Biochemist: The binder covers a patch of helices and adjoining loops on a two-component system response regulator from Actinomycetes, possibly a single domain of that protein.

The target is: MAGFAAGDGDRLAGAGLTTREGEVLRLMARGPSDAEIAAELVLGVETVTTQVAGALAKTGSRNRTQAVVAAYSSGFVDPRFPVR

The starting minibinder is: SKEEAIKLFKEVKKDLEEALQDIKESKKIDPEKKKEDLKGLKQYAQNQLERFKKSKLASRKMIKDLEEIEKEIDELL

The predicted pose of the binder on its target:
């Protein structure tokens, strides 16, 4: 299996993240708070909070830090080559 | 404000400590997956540390506390 082990160890493959939830998760991984993410995406903070909650639920994560760890561990986010 | 920065710092520190403890106590994660989780946590801690250093509201103690968490992660890698 190439560099992404499809069906093995990827907690985010098939997680059902919407496009917006994925964008928010990638920004969370960089460190920004929900308010900072809201400012960057030009969204209300409540909208970002809802997207964060969706991402947590879909990754099986208890808090944002666990979701970020899952994103890095799965290859959804590469710390050396951030994706847009 | 200074109060808001302290509150954010405490939340970030607590979240990092909880995630680190969860990884350390996980008995079902194979060693390679555990190592990947630790690398991800380290990157997140480094991202937060950089942001706090830029804020000018972060005290030297707050910075040191986060650096010690990062060091603990490194010791497990």
């Amino acid at each position: 299996m190439a560099g992404f082990a499809a069906g093995d160890g990827d907690r985010l493959a098939g997680a059902g993240l919407t496009t917006r939830e994925g964008e928010v998760l990638r920004l969370m991984a960089r460190g920004p708070s929900d308010a900072e993410i809201a400012a960057e995406l030009v969204l209300g903070v409540e909208t970002v909070t809802t997207q964060v909650a969706g991402a947590l639920a879909k990754t099986g994560s208890r808090n944002r830090t666990q979701a970020v760890v899952a994103a890095y561990s799965s290859g959804f986010v590469d710390p050396r080559f951030p994706v847009r | 404000s200074k109060e808001e920065a302290i509150k954010l710092f405490k939340e970030v520190k607590k979240d990092l400590e909880e995630a680190l403890q969860d990884i350390k106590e996980s008995k079902k994660i194979d060693p390679e997956k555990k190592k990947e989780d630790l690398k991800g946590l380290k990157q997140y801690a480094q991202n937060q540390l950089e942001r706090f250093k830029k804020s000018k509201l972060a005290s030297r103690k707050m910075i040191k506390d986060l650096e010690e968490i990062e060091k603990e992660i490194d010791e497990l890698l």

How do they meet?

Structural biologist: The binder's second helix lies across target A29 to P32, V68, V69, Y72 and S73, while its first helix reaches target R62, T65 and Q66. Every structure and binding outcome here is computed rather than measured. Each variant is built on the running best and compared with it.

Biochemist: What does Q21R do in the binder's first helix?

Structural biologist: Predicted binding is essentially unchanged. Neither glutamine nor arginine keeps a steady contact with the target, so the added charge seems to have no partner. The starting design stays.

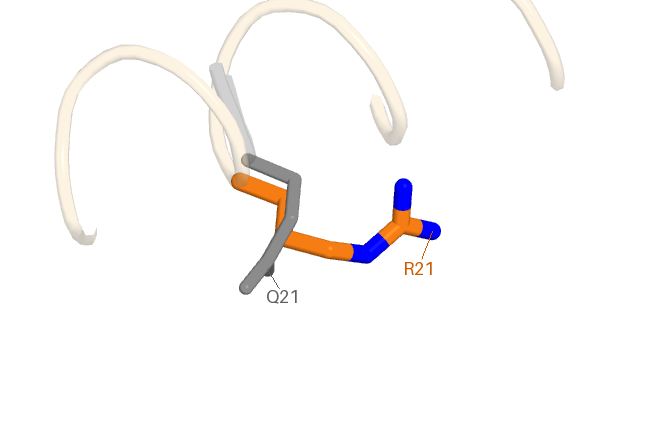
Q21R, with the old side chain gray and the new one orange; target residues, blue in these close-ups, are too distant to be drawn here. Here and below, any dashes link polar atoms that lie close in one sampled model; the description keeps to bonds found in a majority of the models.

Biochemist: And E18D+A19G+D22V+N47F?

Structural biologist: It is expected to be a much weaker binder, and is dropped. It cannot be placed reliably on the target, so its contacts are unknown. Valine cannot reproduce D22's salt bridge to target R62, nor phenylalanine N47's hydrogen bonds to target Y72 and the A29 backbone. Either loss could matter.

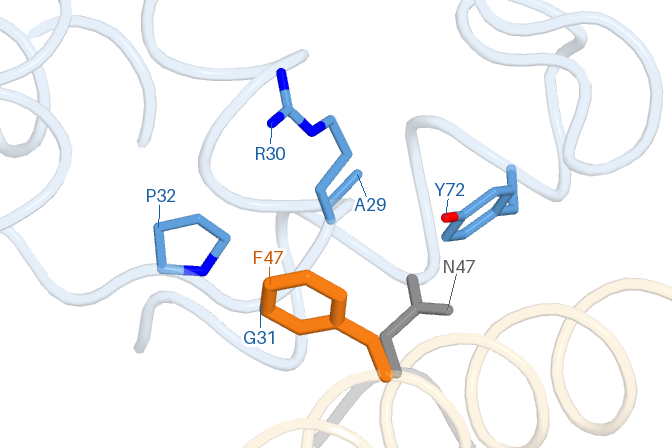
N47F laid onto the earlier design's pose, near target A29, R30 and Y72.

Biochemist: How about D22T+L41H+Q43F?

Structural biologist: The calculation strongly disfavors it, leaving its position uncertain and the starting design in place. Threonine removes the charge that paired with target R62, and histidine puts a polar ring where L41 rested against target V69. These are plausible costs, though inseparable from Q43F.

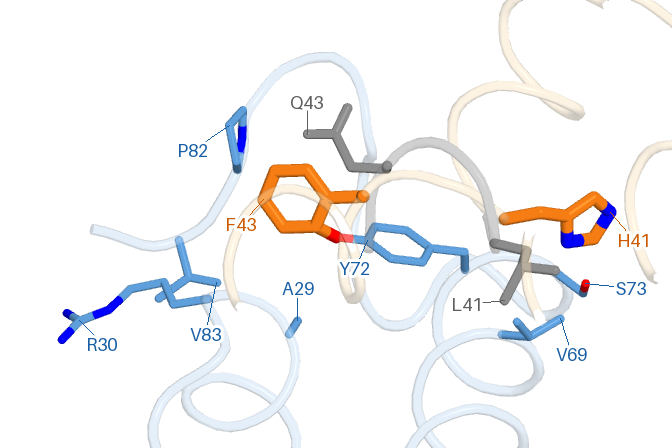
Q43F and L41H, with target V69, Y72 and S73.

Biochemist: What happens with E18P+D37W+Y44F+R51Y?

Structural biologist: Predicted binding is sharply reduced, with no dependable binding mode, and nothing is kept. Proline may disrupt the first helix, tryptophan adds bulk where D37 hydrogen-bonded to target S73, and tyrosine cannot replace R51's salt bridge to target E36. Y44F cannot be judged in this company.

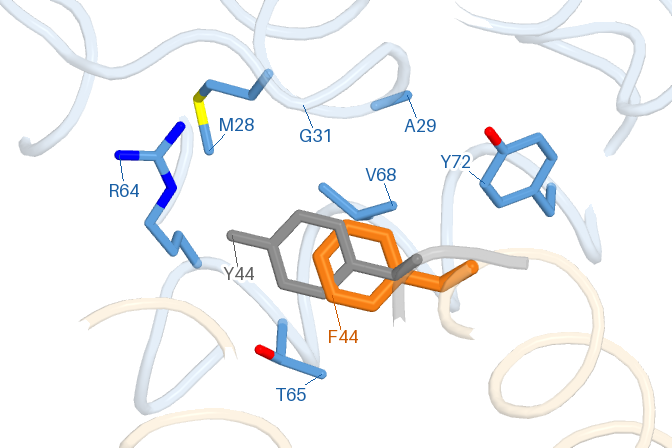
Y44F among target A29, T65 and V68.

Biochemist: And L16V+E18P+E36L+R51K?

Structural biologist: This is predicted to weaken binding, so it is set aside. Its placement is unresolved. Binder L16, E18 and E36 only brushed the target, but proline again threatens the helix. Lysine keeps R51's charge, yet might not reach both target E36 and the G31 backbone.

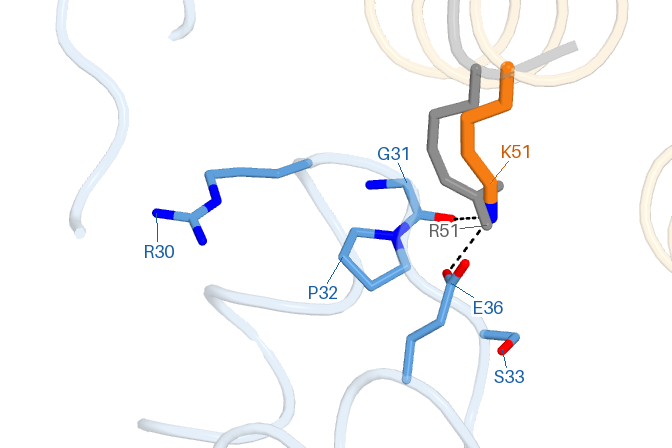
R51K beside target G31, P32 and E36.

Biochemist: What about D15N+L16I+K33R+G40A?

Structural biologist: It is expected to bind far more weakly and is not kept. No reliable arrangement emerges, and the old contacts, faint or absent at these positions, explain little. Even a methyl group might crowd the spot where G40 approached target Y72, but that is a guess.

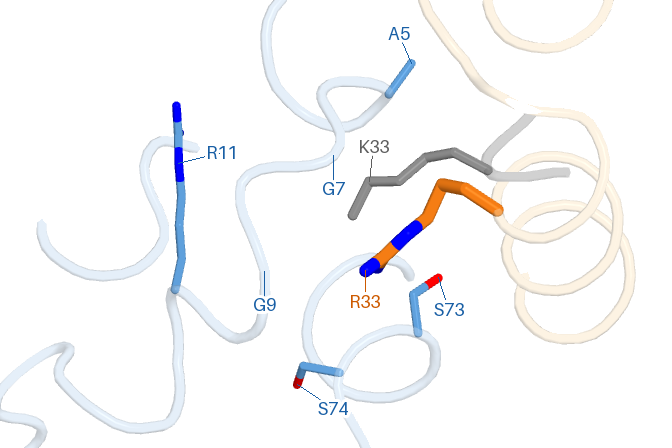
K33R, with target R11, S73 and S74.

Biochemist: What does L16R do alone?

Structural biologist: The modelled interface improves, making this the running best. Both side chains merely graze target T65 from the first helix. Meanwhile binder Q48 and R51 lose their hydrogen bonds to the target G31 backbone, and Q48 loosens against that residue, so the contacts do not explain the gain.

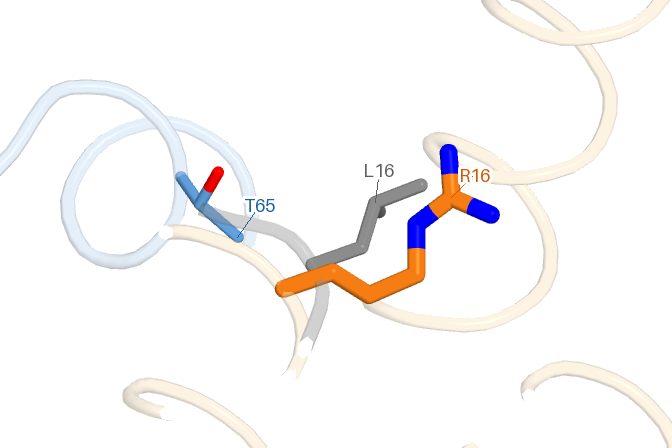
L16R near target T65.

Biochemist: And R16L+D37R+Q43K+Y44Q?

Structural biologist: The calculation heavily disfavors it and cannot settle its position, so R16 stays. Besides undoing the previous change, it removes the ring that Y44 laid against target A29, T65 and V68. A polar glutamine probably covers that largely nonpolar patch poorly, although no change is isolated.

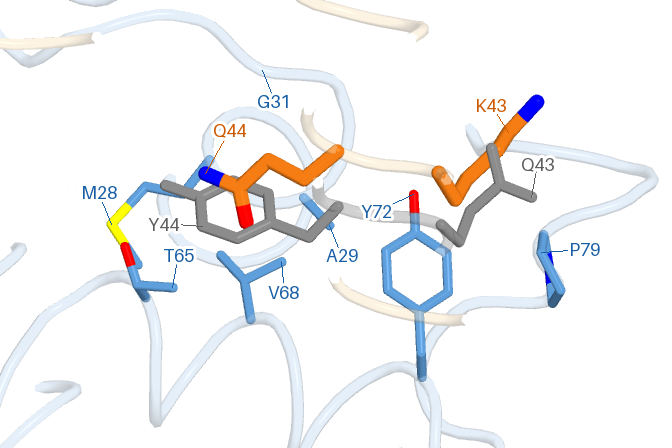
Y44Q and Q43K, with target A29, T65, V68, Y72 and P79.

Biochemist: How does A19E+D22I+L41V+Q48S fare?

Structural biologist: Predicted binding is greatly reduced, and the variant, which has no trustworthy placement, is discarded. Glutamate brings bulk and charge where little A19 met target T65. Isoleucine gives up D22's polar bonding, and valine may fall short of target V69.

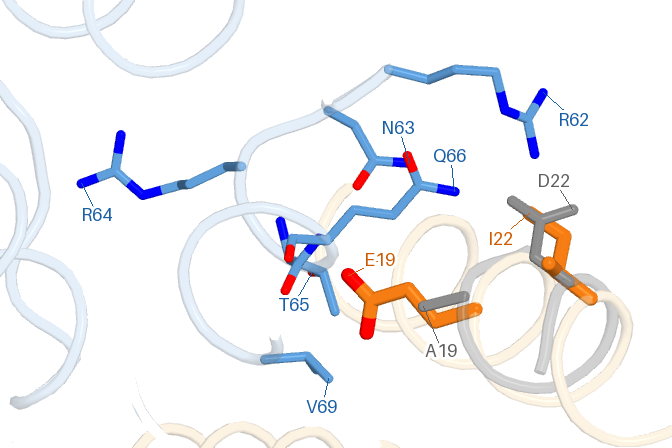
A19E and D22I laid onto the earlier design's pose, near target R62, T65 and Q66.

Biochemist: And D15N+R16L+G40Q+R51E?

Structural biologist: A much weaker binder is expected, so the running best stands. Without a credible complex, I can only infer that R51E turns attraction to target E36 into repulsion, and that glutamine may not fit where G40 skirted target V69 and Y72.

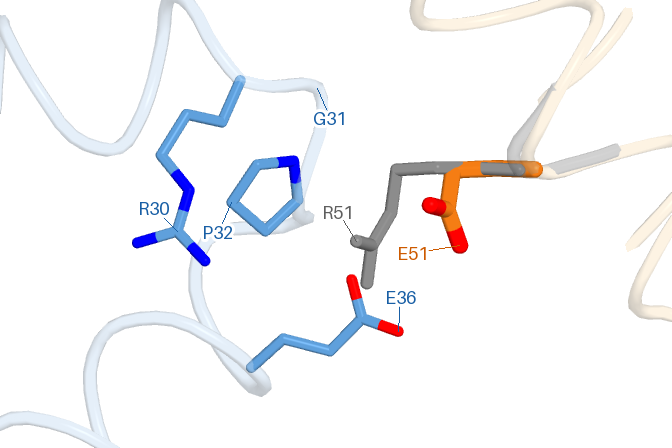
R51E laid onto the earlier design's pose, near target G31, P32 and E36.

Biochemist: What about K33E+E36R+D37K+K71R?

Structural biologist: Predicted binding is improved, and all four changes carry forward. In the second helix, binder R36 now lies against target S73 and hydrogen-bonds to its backbone, where glutamate only brushed it. K37 gives up the aspartate's bond to S73 but still meets target V69. K33E removes a positive charge near target R11, although R36 introduces another. R71, in the third helix, makes no lasting contact. The new hold on S73 may help, but the credit belongs to the set.

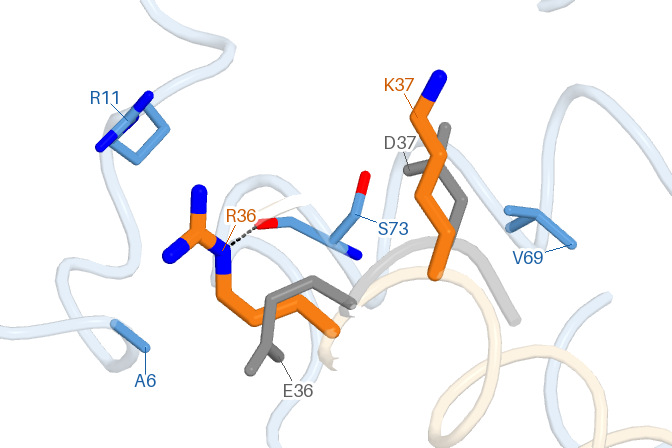
D37K and E36R, with target R11, V69 and S73.

Biochemist: And D22E+Q43Y+Y44F?

Structural biologist: This is predicted to strengthen binding and becomes the running best. By now D22 retains only its hydrogen bond to target Q66; the longer glutamate keeps that and restores the salt bridge to target R62. Y43 offers a broad ring to target Y72 and P79, the glutamine's former partners. F44 still covers target A29, T65 and V68 and also reaches R64, so the hydroxyl seems dispensable. Any of these could contribute.

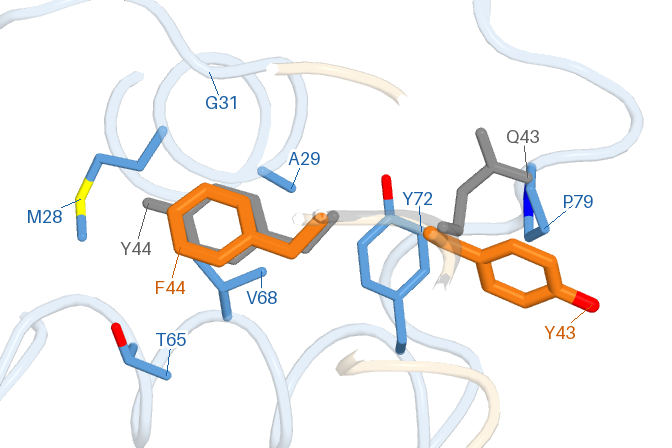
Y44F and Q43Y, with target A29, T65, V68, Y72 and P79.

Biochemist: What does R16A do?

Structural biologist: The modelled interface deteriorates, so arginine stays. Alanine grazes target T65 just as arginine did, and binder Q48 even regains its bond to the target G31 backbone. The contacts leave this loss unexplained.

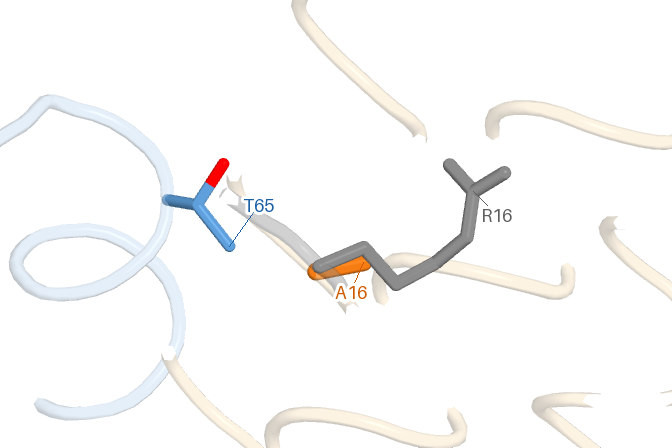
R16A near target T65.

Biochemist: And L8Y+R16A+K39L+E75A?

Structural biologist: The calculation favors it, and it takes over as the running best. In the first helix, L8 touched only target S33. Y8 also lies against target P32 and R64 and hydrogen-bonds to the backbone at G31 and P32. Binder Q48 closes in on G31 again, while D15 leaves target N63. Positions 39 and 75 have no steady contact, and R16A alone was disfavored, so tyrosine is the likeliest contributor, though it is not isolated.

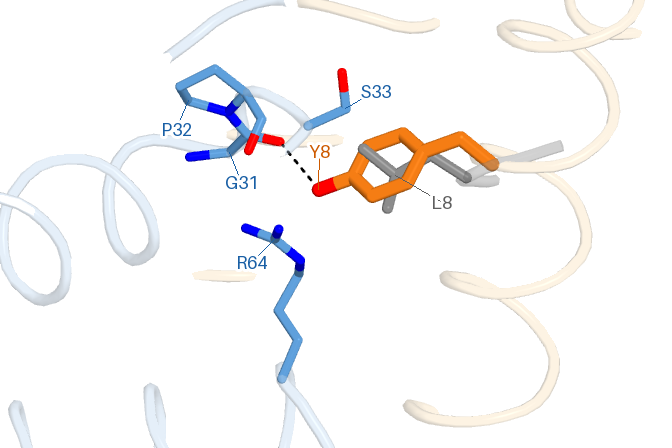
L8Y, with target G31, P32, S33 and R64.

Biochemist: What about Q48H, in the second helix?

Structural biologist: Predicted binding is sharply reduced, and the change is rejected. Histidine preserves both the contact with target G31 and the backbone hydrogen bond. However, binder Y8 loses its packing against target P32 and R64, and F44 loses target A29. The rigid ring may be unsettling its neighbors.

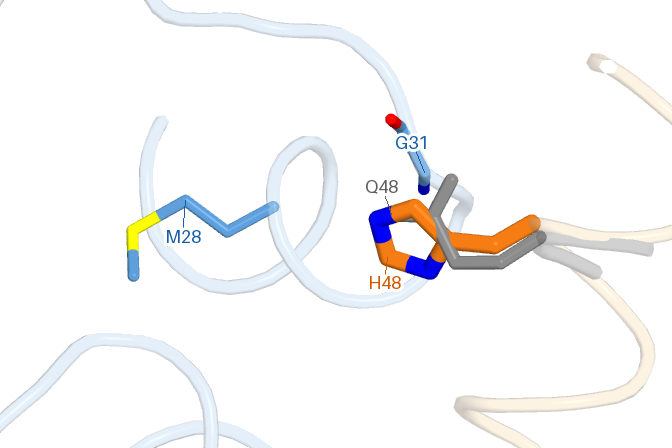
Q48H beside target M28 and G31.

Biochemist: And V12I+A16L+I29L+N47G?

Structural biologist: It is expected to be a weaker binder and is not adopted. I12 gains contact with target R64, and binder D15 with target N63 and T65. But G47 only skims target R30, losing the asparagine's hydrogen bonds to target Y72 and the A29 backbone. That loss, perhaps with a floppier helix, may outweigh the gains.

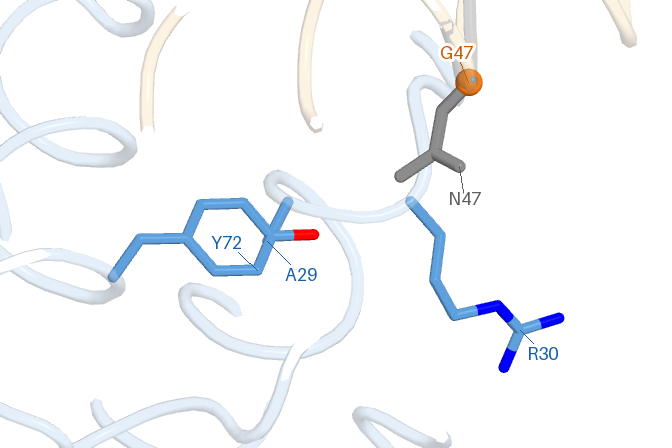
N47G, with target A29, R30 and Y72.

Biochemist: How about Y8F+R36H+Y43M+N47H?

Structural biologist: The modelled interface deteriorates, leaving the running best intact. Much of the packing survives, including M43 against target Y72 and P79, though binder R51 slips from target P32. Hydrogen bonds are what disappear: F8's position no longer bonds to target G31 and P32, H36 makes none to S73, and H47 none to A29 or Y72. Together, this suggests that covering the surface is not enough.

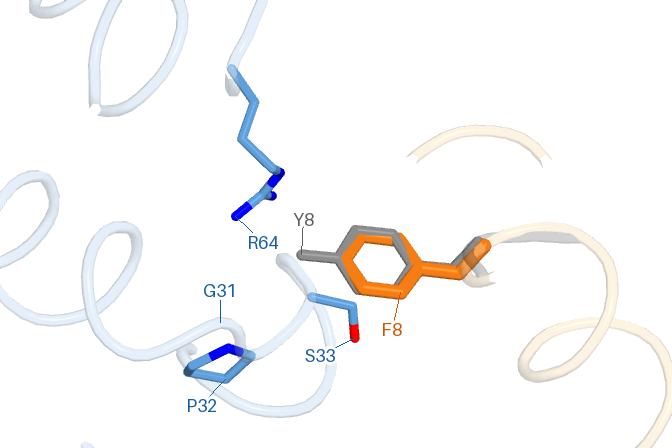
Y8F, with target G31, P32, S33 and R64.

Biochemist: What does Q48L do?

Structural biologist: Predicted binding is improved, and leucine is carried forward. It stays against target G31 without the glutamine's hydrogen bond, and binder D15 returns to target N63. Since histidine kept that bond and fared much worse, fit probably matters more here. A glycine leaves a flat surface that leucine may cover well.

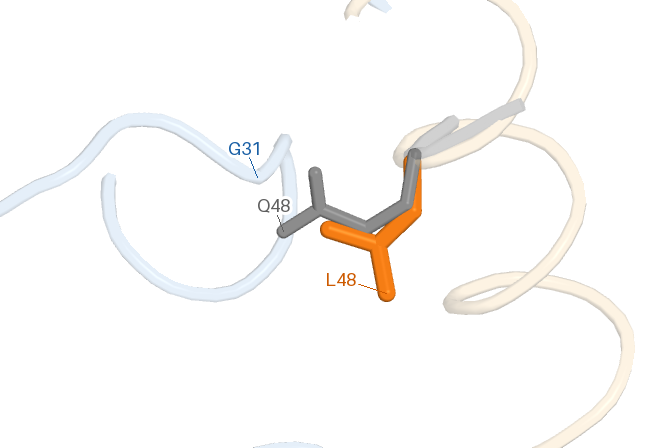
Q48L beside target G31.

Biochemist: And S55N?

Structural biologist: Predicted binding is about the same, so serine stays. Neither residue, further along the second helix, has a steady partner on the target.

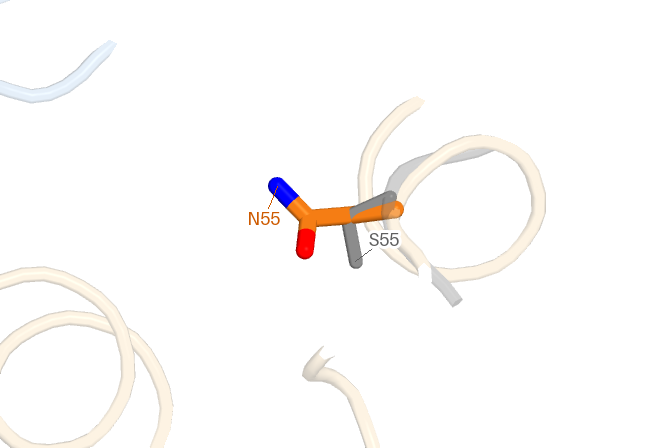
S55N, with no target residue close enough to be drawn.

Biochemist: Which design comes out best overall?

Structural biologist: The one that acquired Q48L. It is expected to be a far stronger binder than the start, and its interface is modelled with confidence. It carries L8Y+L16A+D22E+K33E+E36R+D37K+K39L+Q43Y+Y44F+Q48L+K71R+E75A.

Its sequence is: SKEEAIKYFKEVKKDAEEALQEIKESKKIDPEEKKRKLLGLKYFAQNLLERFKKSKLASRKMIKDLEEIEREIDALL

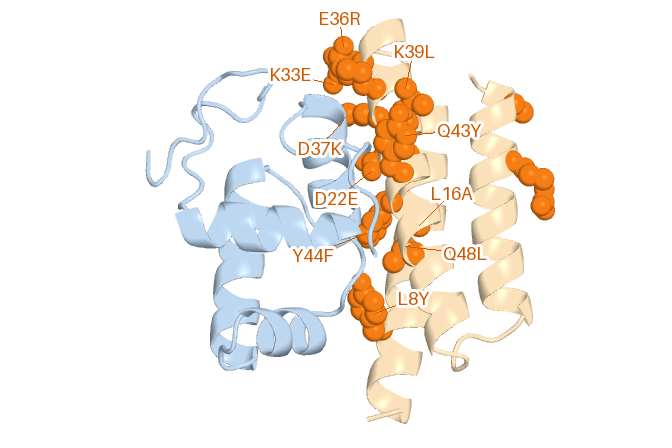
The final complex, with the target pale blue, the binder pale orange and side chains that differ from the start as orange spheres.

Biochemist: So what does this target want from a binder?

Structural biologist: The predictions favor a nonpolar center surrounded by well-placed polar groups. In the center, binder F44 covers target A29, T65 and V68, L41 and K37 meet V69, and Y43 lies against Y72 and P79. Leucine suits position 48, against target G31.

Around that, they favor side chains that bond to exposed target backbone: tyrosine at 8 for G31 and P32, asparagine at 47 for A29, and arginine at 36 for S73, despite nearby target R11. Opposite charges complete the interface, with binder E22 facing target R62 and binder R51 facing target E36. Most of these preferences come from grouped changes, so they are less certain than the one at 48.

The clearest thing to avoid is histidine at 48. The predictions also lean against uncharged residues at 22, replacing N47 or R51, proline in the first helix and enlarging G40, though these changes never come alone. Positions 21 and 55 offer little with the residues tried, while position 16 shows that a side chain hardly touching the target can still shift predicted binding.